Side-chain changes in a minibinder against the GPCPD1 homolog 1 CBM20 domain

The target is the CBM20 domain of putative glycerophosphocholine phosphodiesterase GPCPD1 homolog 1 from Caenorhabditis elegans: MDQDYKAHFKVFCSEVREWEKIHVVGSLPVLGEWNPRKSFPLTKSTDEENTFHAIVSVPSSIKEFNFRYIRVMYLDPSENNTSEPIMVLSKWETFNNARTCLIGVESQDGVARKNITDQFGS

The starting design is a 73-residue minibinder: NNLTLAEIIADAKRRVARLMPGADLDHPEVHEDEDNYYIAFQDADGDLIAIVYDYDGNPRQVLRRLGERSRRR

A model of the two together, with the target as the first chain:
Amino acid sequence: MDQDYKAHFKVFCSEVREWEKIHVVGSLPVLGEWNPRKSFPLTKSTDEENTFHAIVSVPSSIKEFNFRYIRVMYLDPSENNTSEPIMVLSKWETFNNARTCLIGVESQDGVARKNITDQFGS
Amino acid sequence: NNLTLAEIIADAKRRVARLMPGADLDHPEVHEDEDNYYIAFQDADGDLIAIVYDYDGNPRQVLRRLGERSRRR
């Protein structure tokens, strides 16, 4: 029986600029298979300064995946107010190796969960 | 065209000087995806402009975003 578990991402980034957003990009299809244009967006916390969150469903068959955080910005085409914004990759976190999430056995309240807490660029 | 990245940045500075006269031309940001370069600049109000080029140096598009000060109502 294959069931998803929830990967809870939490990342701190004080360098994020007013026009930027944080995404996670990584090896899984849901993380865009390393294509920044298919990366998963994080949401800015209302309770914690400079903190961004996402909950990503991951197939239980996946025991390990890799990821990085990226800063992106959305810019508007100058000549067309009705066009969708264009996502422009601003910066990859500068880290020697991609981060690794190893899926271990964790206690759960009926839902499998993996908590991931990071600081952008470290 | 067959421009180097340095020539693309120089062309972007000339275009931005006309399109956004207050932009800080000394601090271009270079971004890219699989198809394009994006040469981005900011002014003192926080407004952003980017000129989009293909890898041969042909300009494709101008992108903008208003800064927080410019968005006052």
């Amino acid at each position: 029986m294959d069931q998803d578990y929830k990967a809870h991402f939490k990342v701190f980034c004080s360098e994020v600029r007013e026009w930027e957003k944080i995404h996670v990009v990584g090896s899984l299809p849901v993380l865009g298979e390393w294509n920044p244009r298919k990366s998963f967006p994080l949401t800015k916390s209302t309770d914690e300064e400079n903190t961004f969150h996402a909950i990503v469903s991951v197939p239980s068959s996946i025991k390990e995946f890799n990821f990085r955080y990226i800063r992106v910005m959305y810019l508007d085409p100058s000549e067309n107010n009705t066009s969708e914004p264009i996502m422009v990759l601003s910066k990859w976190e500068t880290f020697n190796n991609a981060r690794t999430c190893l899926i271990g056995v964790e206690s759960q309240d009926g839902v499998a969960r993996k908590n991931i807490t990071d600081q952008f660029g470290s | 065209n067959n421009l180097t990245l340095a020539e693309i940045i120089a062309d972007a500075k000339r275009r931005v000087a006309r399109l956004m006269p207050g932009a800080d031309l000394d601090h271009p940001e270079v971004h890219e995806d699989e198809d394009n370069y994006y040469i981005a600049f900011q002014d003192a109000d926080g407004d952003l402009i980017a000129i989009v080029y293909d890898y041969d140096g042909n300009p494709r598009q101008v992108l903008r975003r208003l800064g927080e000060r410019s968005r006052r109502r």

Every structure here is computed, and every statement about binding is inferred from those models without measurement.

The target offers a nonpolar patch of Met73, Leu75, Pro77, Ile86 and Val88, with Ser90 alongside and Arg17, Glu18, Trp19 and Arg37 in nearby loops. The binder meets it with four strands, the fourth making backbone hydrogen bonds to target Asp76 and Ser78. Each mutant is made from, and compared with, the current lead, initially the starting design.

D11S replaces an aspartate in the binder's first helix that has no steady target contact. The predicted effect on binding is essentially none. Ser11 also stays clear of the target, which probably explains the indifference, although the salt bridge to target Arg37 passes from binder Asp33 to Glu34.

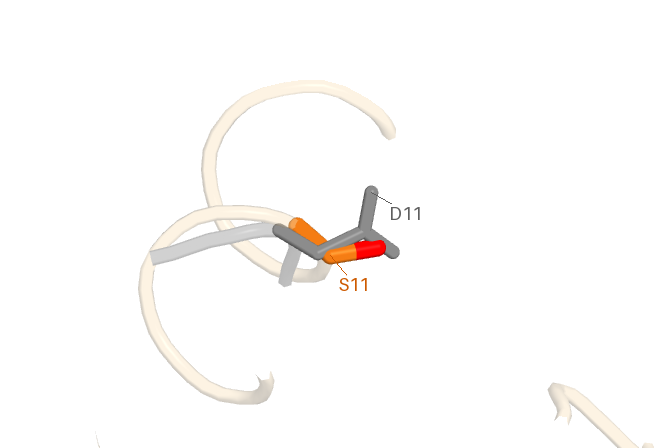
D11S is shown with the old side chain gray and the new one orange; target residues, blue in other close-ups, are too distant to appear. The close-ups each come from a single predicted structure, whose polar contacts are dashed; some don't hold up in repeat predictions, and the text doesn't count them.

Y38W alters a tyrosine in binder strand 2 that hydrogen-bonds to target Arg37 and rests on target Val88. Predicted binding after this change is far weaker. The mutant cannot be placed reliably, so its contacts are unknown. Tryptophan lacks the hydroxyl and may be too bulky for this space.

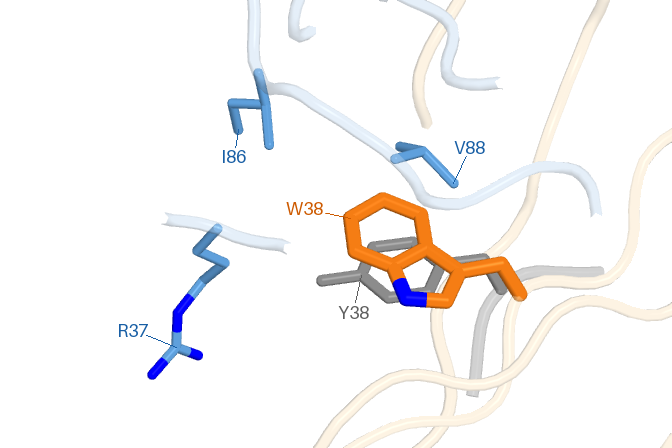
Y38W is shown with target Arg37, Ile86 and Val88.

H31S/V62S/R65F spans binder strands 1 and 4. His31 lies against target Met73, Val88 and Ser90 and hydrogen-bonds to the nearby backbone, Val62 pairs with target Ser78, and Arg65 covers target Trp19 and Leu75. What follows for modelled binding is impairment. Ser31 keeps only a hydrogen bond to target Leu89, Ser62 adds hydrogen bonds to target Ser78, and Phe65 touches target Glu18 and Trp19 but not Leu75. Lost nonpolar contact may be responsible, though no single change can be blamed.

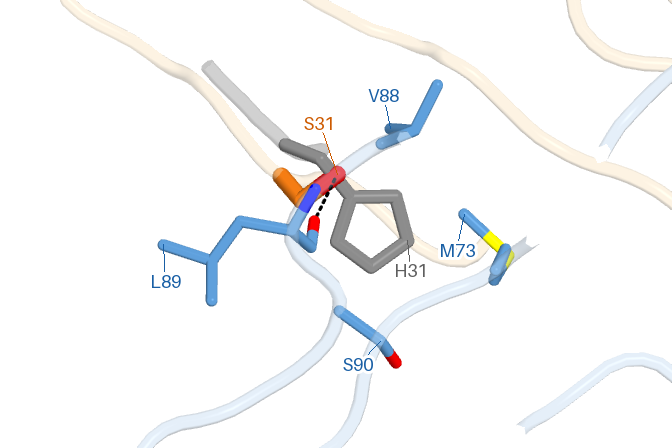
H31S is shown with target Met73, Val88, Leu89 and Ser90.

Q42V replaces a glutamine in binder strand 2 that leans on target Trp19. If it is introduced, the expected result for binding is a slight improvement, and this mutant becomes the current lead. Val42 keeps the contact, and a nonpolar side chain plausibly suits the indole ring better than an amide. Elsewhere, binder Glu68 gains a backbone hydrogen bond to target Glu18, while binder Leu63 leaves target Ile86.

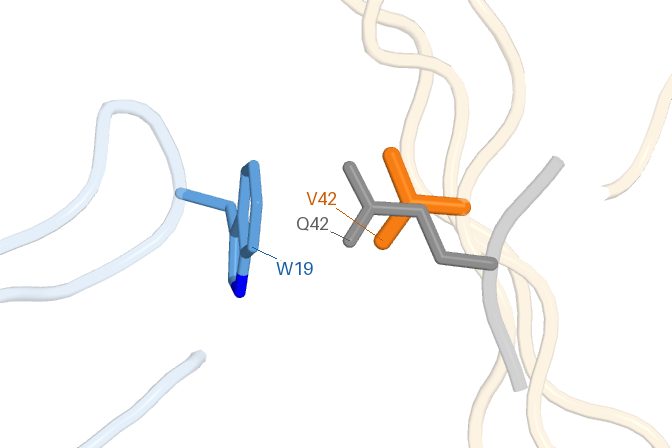
Q42V is shown beside target Trp19.

A50M lengthens a residue in binder strand 3 that only grazes target Leu75. Assessed by prediction, the mutant is detrimental. Met50 reaches target Met73, Leu75 and Val88, but binder Val42 loses target Trp19. The added bulk may prop the sheet away from that ring, so filling one space can cost contact in another.

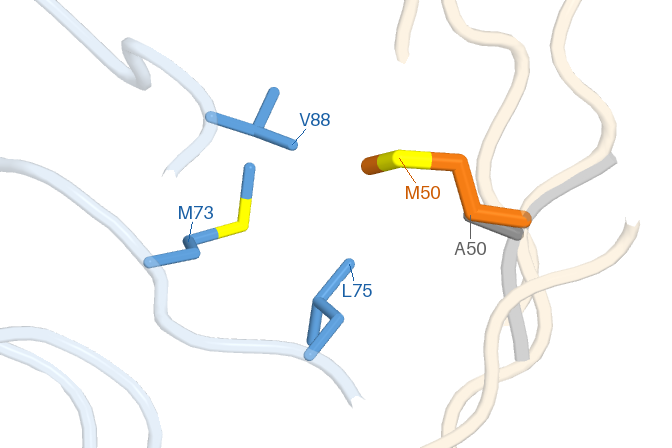
A50M is shown with target Met73, Leu75 and Val88.

H31R/L63I changes the binder histidine lying on target Met73 and Ser90, and the strand 4 leucine lying on target Leu75 and Pro77. The computed binding call is a large loss. No dependable arrangement of the complex emerges. A long, charged side chain at 31 or branching near the backbone at 63 could fit poorly, but their effects cannot be separated.

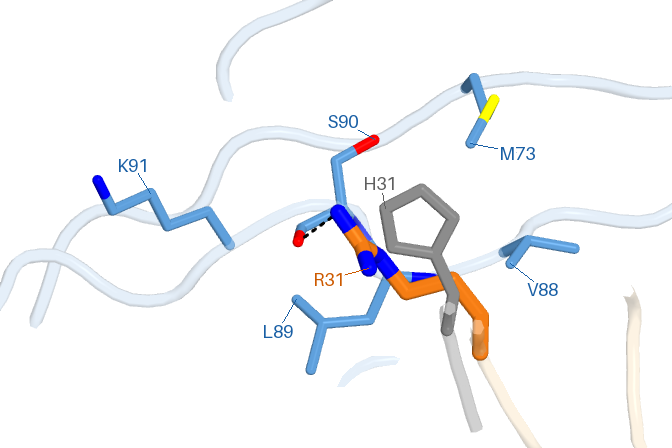
H31R is shown with target Met73, Val88, Leu89, Ser90 and Lys91.

E29W/L48W/L63V affects binder strands 1, 3 and 4. Glu29 forms a salt bridge with target Arg17, Leu48 touches target Trp19 and Leu75, and Leu63 touches target Leu75 and Pro77. Binding afterward is predicted to be much weaker. The binder's position becomes uncertain, perhaps because a charge pair disappears while two large rings crowd the interface.

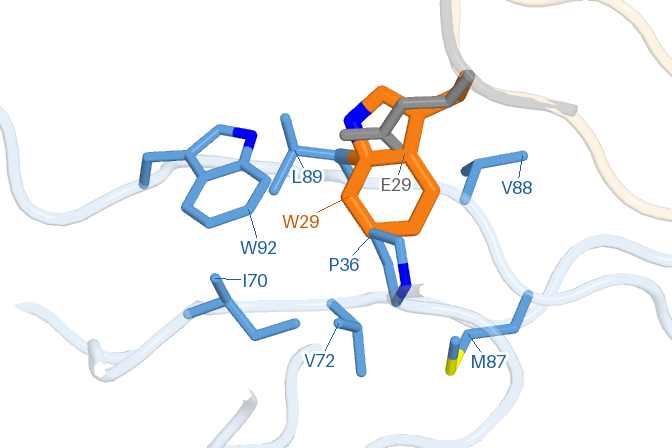
E29W is shown with the old binder laid onto the new pose, near target Pro36, Ile70, Val72, Met87, Val88, Leu89 and Trp92.

H31T removes the binder's imidazole ring from target Met73 and Ser90. What follows for predicted binding is no net effect. Thr31 touches target Leu89 and Ser90 and hydrogen-bonds to the Leu89 backbone. New polar links, from binder Tyr38 to target Arg37 and binder Arg65 to target Glu18, may offset the lost methionine contact and the approach of binder Glu29 to the like-charged target Glu20.

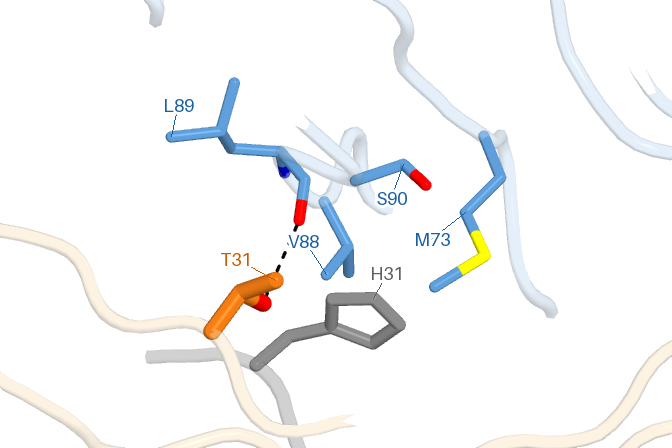
H31T is shown with target Met73, Val88, Leu89 and Ser90.

H31F/R65W replaces the same histidine together with the binder arginine on target Trp19 and Leu75. If both are introduced, the predicted verdict is improvement, and both pass into the current lead. Phe31 retains target Met73 and Ser90 without the backbone hydrogen bond, while Trp65 spans target Glu18, Trp19 and Leu75. Broad aromatic faces probably suit these largely nonpolar surfaces, though this mutant alone cannot apportion the credit.

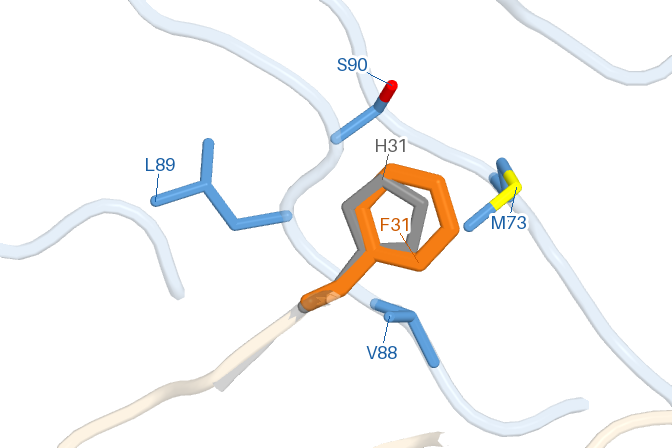
H31F is shown with target Met73, Val88, Leu89 and Ser90.

F31T/R64I changes that phenylalanine, on target Met73 and Ser90, and binder Arg64, whose backbone pairs with target Asp76. The mutant is computed to be severely detrimental, and its placement is too doubtful to assign contacts. Threonine was tolerated earlier, which casts suspicion on Ile64 disturbing the strand pairing, but here threonine replaces a different residue in a different lead.

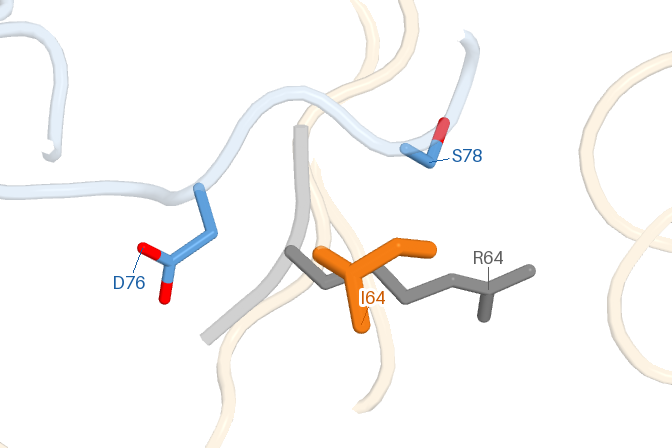
R64I is shown with target Asp76 and Ser78.

F31Y adds a hydroxyl to the binder ring resting on target Met73 and Ser90. The predicted binding call is no appreciable change. Tyr31 has the same partners, suggesting that the ring makes the contact and the hydroxyl adds little.

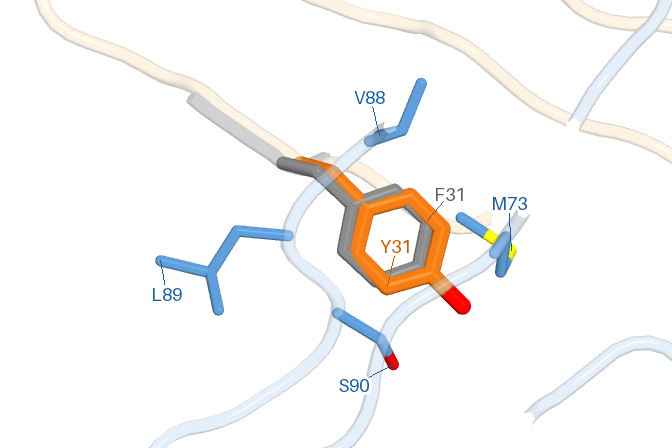
F31Y is shown with target Met73, Val88, Leu89 and Ser90.

F31M/L63E exchanges that ring for a flexible chain and puts an acid where binder Leu63 meets target Leu75, Pro77 and Ile86. Modelled binding after these changes is far weaker, with no trustworthy bound geometry. Burying a carboxylate among nonpolar residues is a likely cost, although losing the ring may also matter.

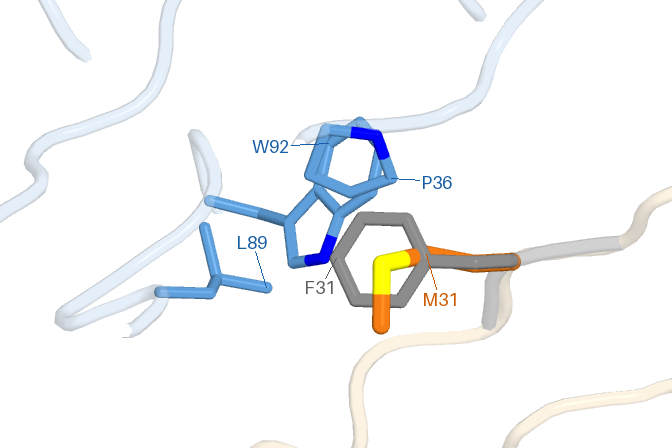
F31M is shown with the old binder laid onto the new pose, near target Pro36, Leu89 and Trp92.

A40V/V42L enlarges two residues in binder strand 2: Ala40, which has no steady partner, and Val42, which touches target Trp19. The expected consequence for binding is negligible. Val40 still makes no lasting contact and Leu42 stays on the tryptophan, which appears to accept either aliphatic neighbor.

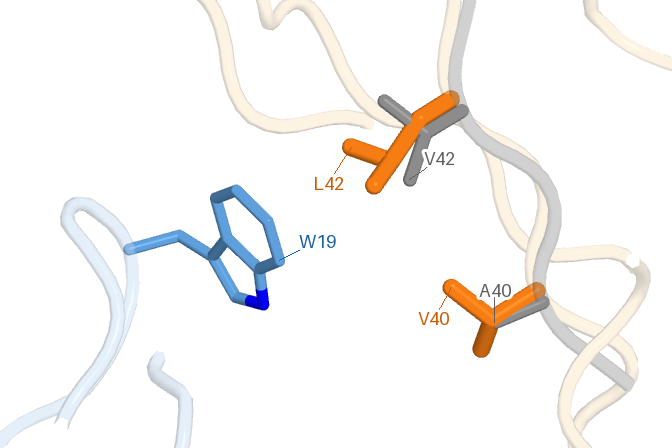
V42L and A40V are shown with target Trp19.

W65R restores the binder's original arginine where tryptophan covers target Glu18, Trp19 and Leu75. If this reversal is made, the predicted verdict is impairment. Arg65 keeps target Trp19 and Leu75 but no longer lies against Glu18. Because binder Phe31 stays in place, this isolates a benefit from Trp65, probably owed to its broad, rigid surface.

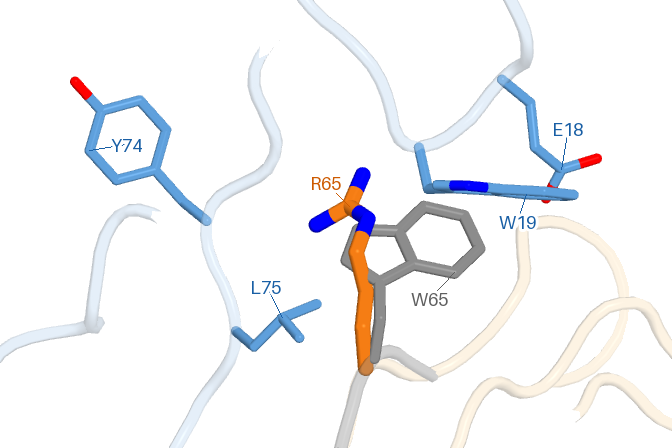
W65R is shown with target Glu18, Trp19, Tyr74 and Leu75.

L63R puts a positive residue in place of the binder leucine on target Leu75, Pro77 and Ile86. In the prediction, it proves inconsequential. Arg63 keeps those contacts and hydrogen-bonds to the backbone of target Leu75 and Glu84. Its hydrocarbon stem apparently stands in for leucine while its charged tip finds polar partners.

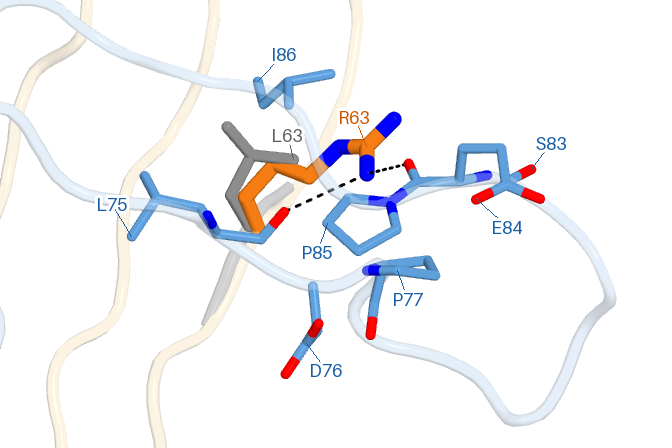
L63R is shown with target residues including Leu75, Pro77, Glu84 and Ile86.

V42L/G67S changes the binder valine on target Trp19 and a loop glycine that just brushes target Glu18. The computed binding call is about even. Leu42 and Ser67 reproduce the old contacts, which probably explains why little changes.

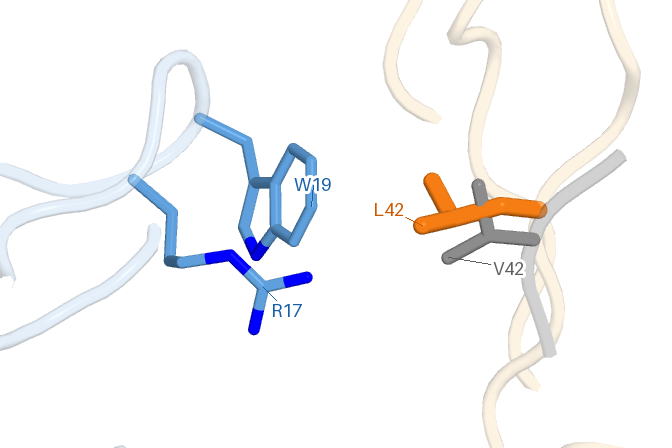
V42L is shown with target Arg17 and Trp19.

M20Q/L66I/G67S is confined to binder loops. Met20 and Leu66 have no steady target contact, and Gly67 only skims target Glu18. What follows for predicted binding is slight enhancement, making this the current lead. The new residues engage the target no more than the old, so their contacts do not explain the gain. It may be indirect: binder Arg69 gains a salt bridge to target Glu18 and binder Phe31 reaches target Val88, although binder Leu48 leaves target Leu75.

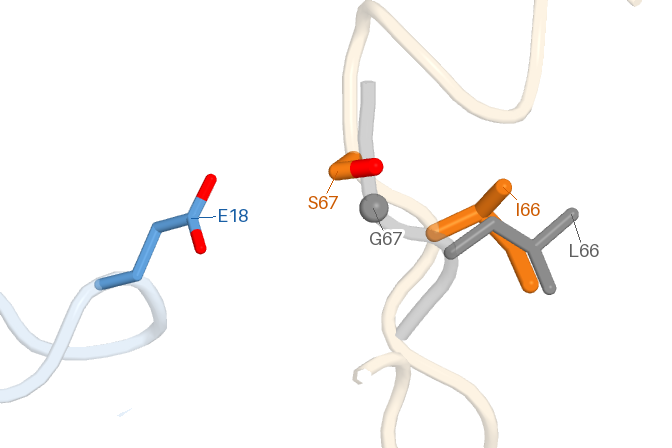
G67S and L66I are shown with target Glu18.

V62N alters the valine in binder strand 4 that touches target Ser78 and pairs with its backbone. If it is introduced, binding is expected to stay about the same. Asn62 loses the packing but keeps the backbone hydrogen bond, suggesting that the main chain matters most here.

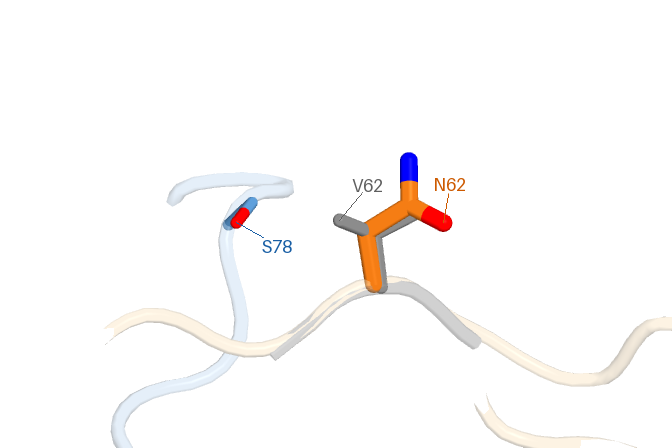
V62N is shown with target Ser78.

E29I/F31N/W65L removes the binder's salt bridge to target Arg17, its phenyl ring on target Met73, Val88 and Ser90, and its indole on target Glu18 and Trp19. The modelled verdict is strongly detrimental. Ile29 now sits on target Met73 and Ser90, Asn31 on target Leu89, and Leu65 on target Trp19 and Leu75. Strand 1 seems to have slipped, and the smaller contacts presumably cannot replace the charge pair and both rings.

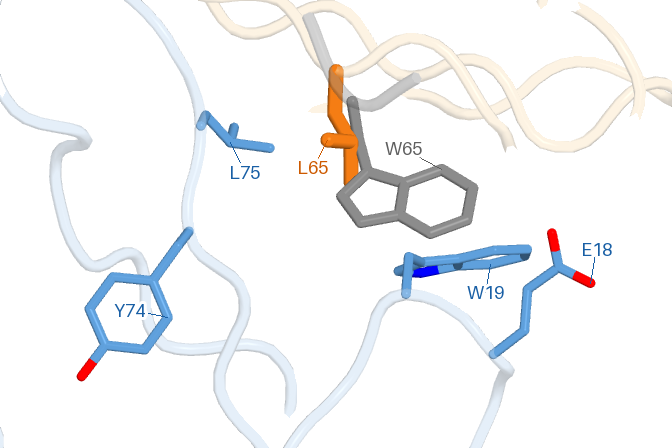
W65L is shown with target Glu18, Trp19, Tyr74 and Leu75.

The best design carries M20Q/H31F/Q42V/R65W/L66I/G67S, has a confidently modelled interface, and is predicted to bind far better than the start: NNLTLAEIIADAKRRVARLQPGADLDHPEVFEDEDNYYIAFVDADGDLIAIVYDYDGNPRQVLRWISERSRRR

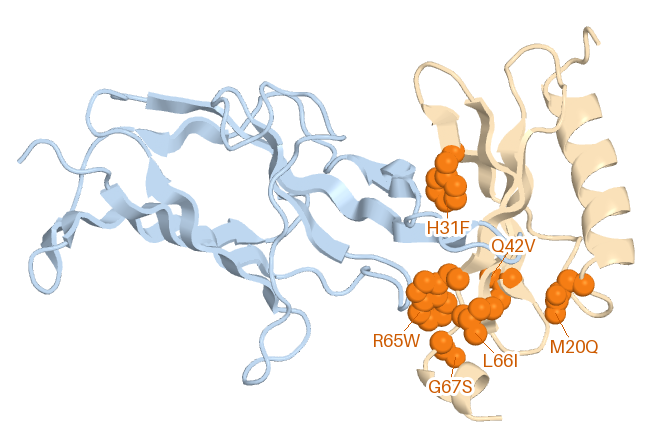
The final complex is shown with the target pale blue, the binder pale orange and side chains that differ from the start as orange spheres.

The predictions favor a binder that surrounds target Trp19 with nonpolar side chains: tryptophan at 65, the best-supported choice, valine or leucine at 42, and the retained Leu48. Over target Met73 and Ser90, phenylalanine and tyrosine serve equally at binder position 31, though a ring is not shown to be essential. Binder position 63 accepts leucine or arginine against target Leu75 and Pro77, while the backbones of 62 and 64 pair with target Ser78 and Asp76. Complementary charges complete the best design, with binder Glu29 facing target Arg17, binder Asp33 and Glu34 facing target Arg37, and binder Arg69 and Arg71 facing target Glu18 and Asp76.

The predictions disfavor the extra bulk of tryptophan at binder position 38 or methionine at 50. They also argue for caution in replacing binder Glu29, Leu48 or Arg64, in placing serine, asparagine, methionine or arginine at 31, and in placing isoleucine, valine or glutamate at 63, although these warnings rest only on mutants with several changes.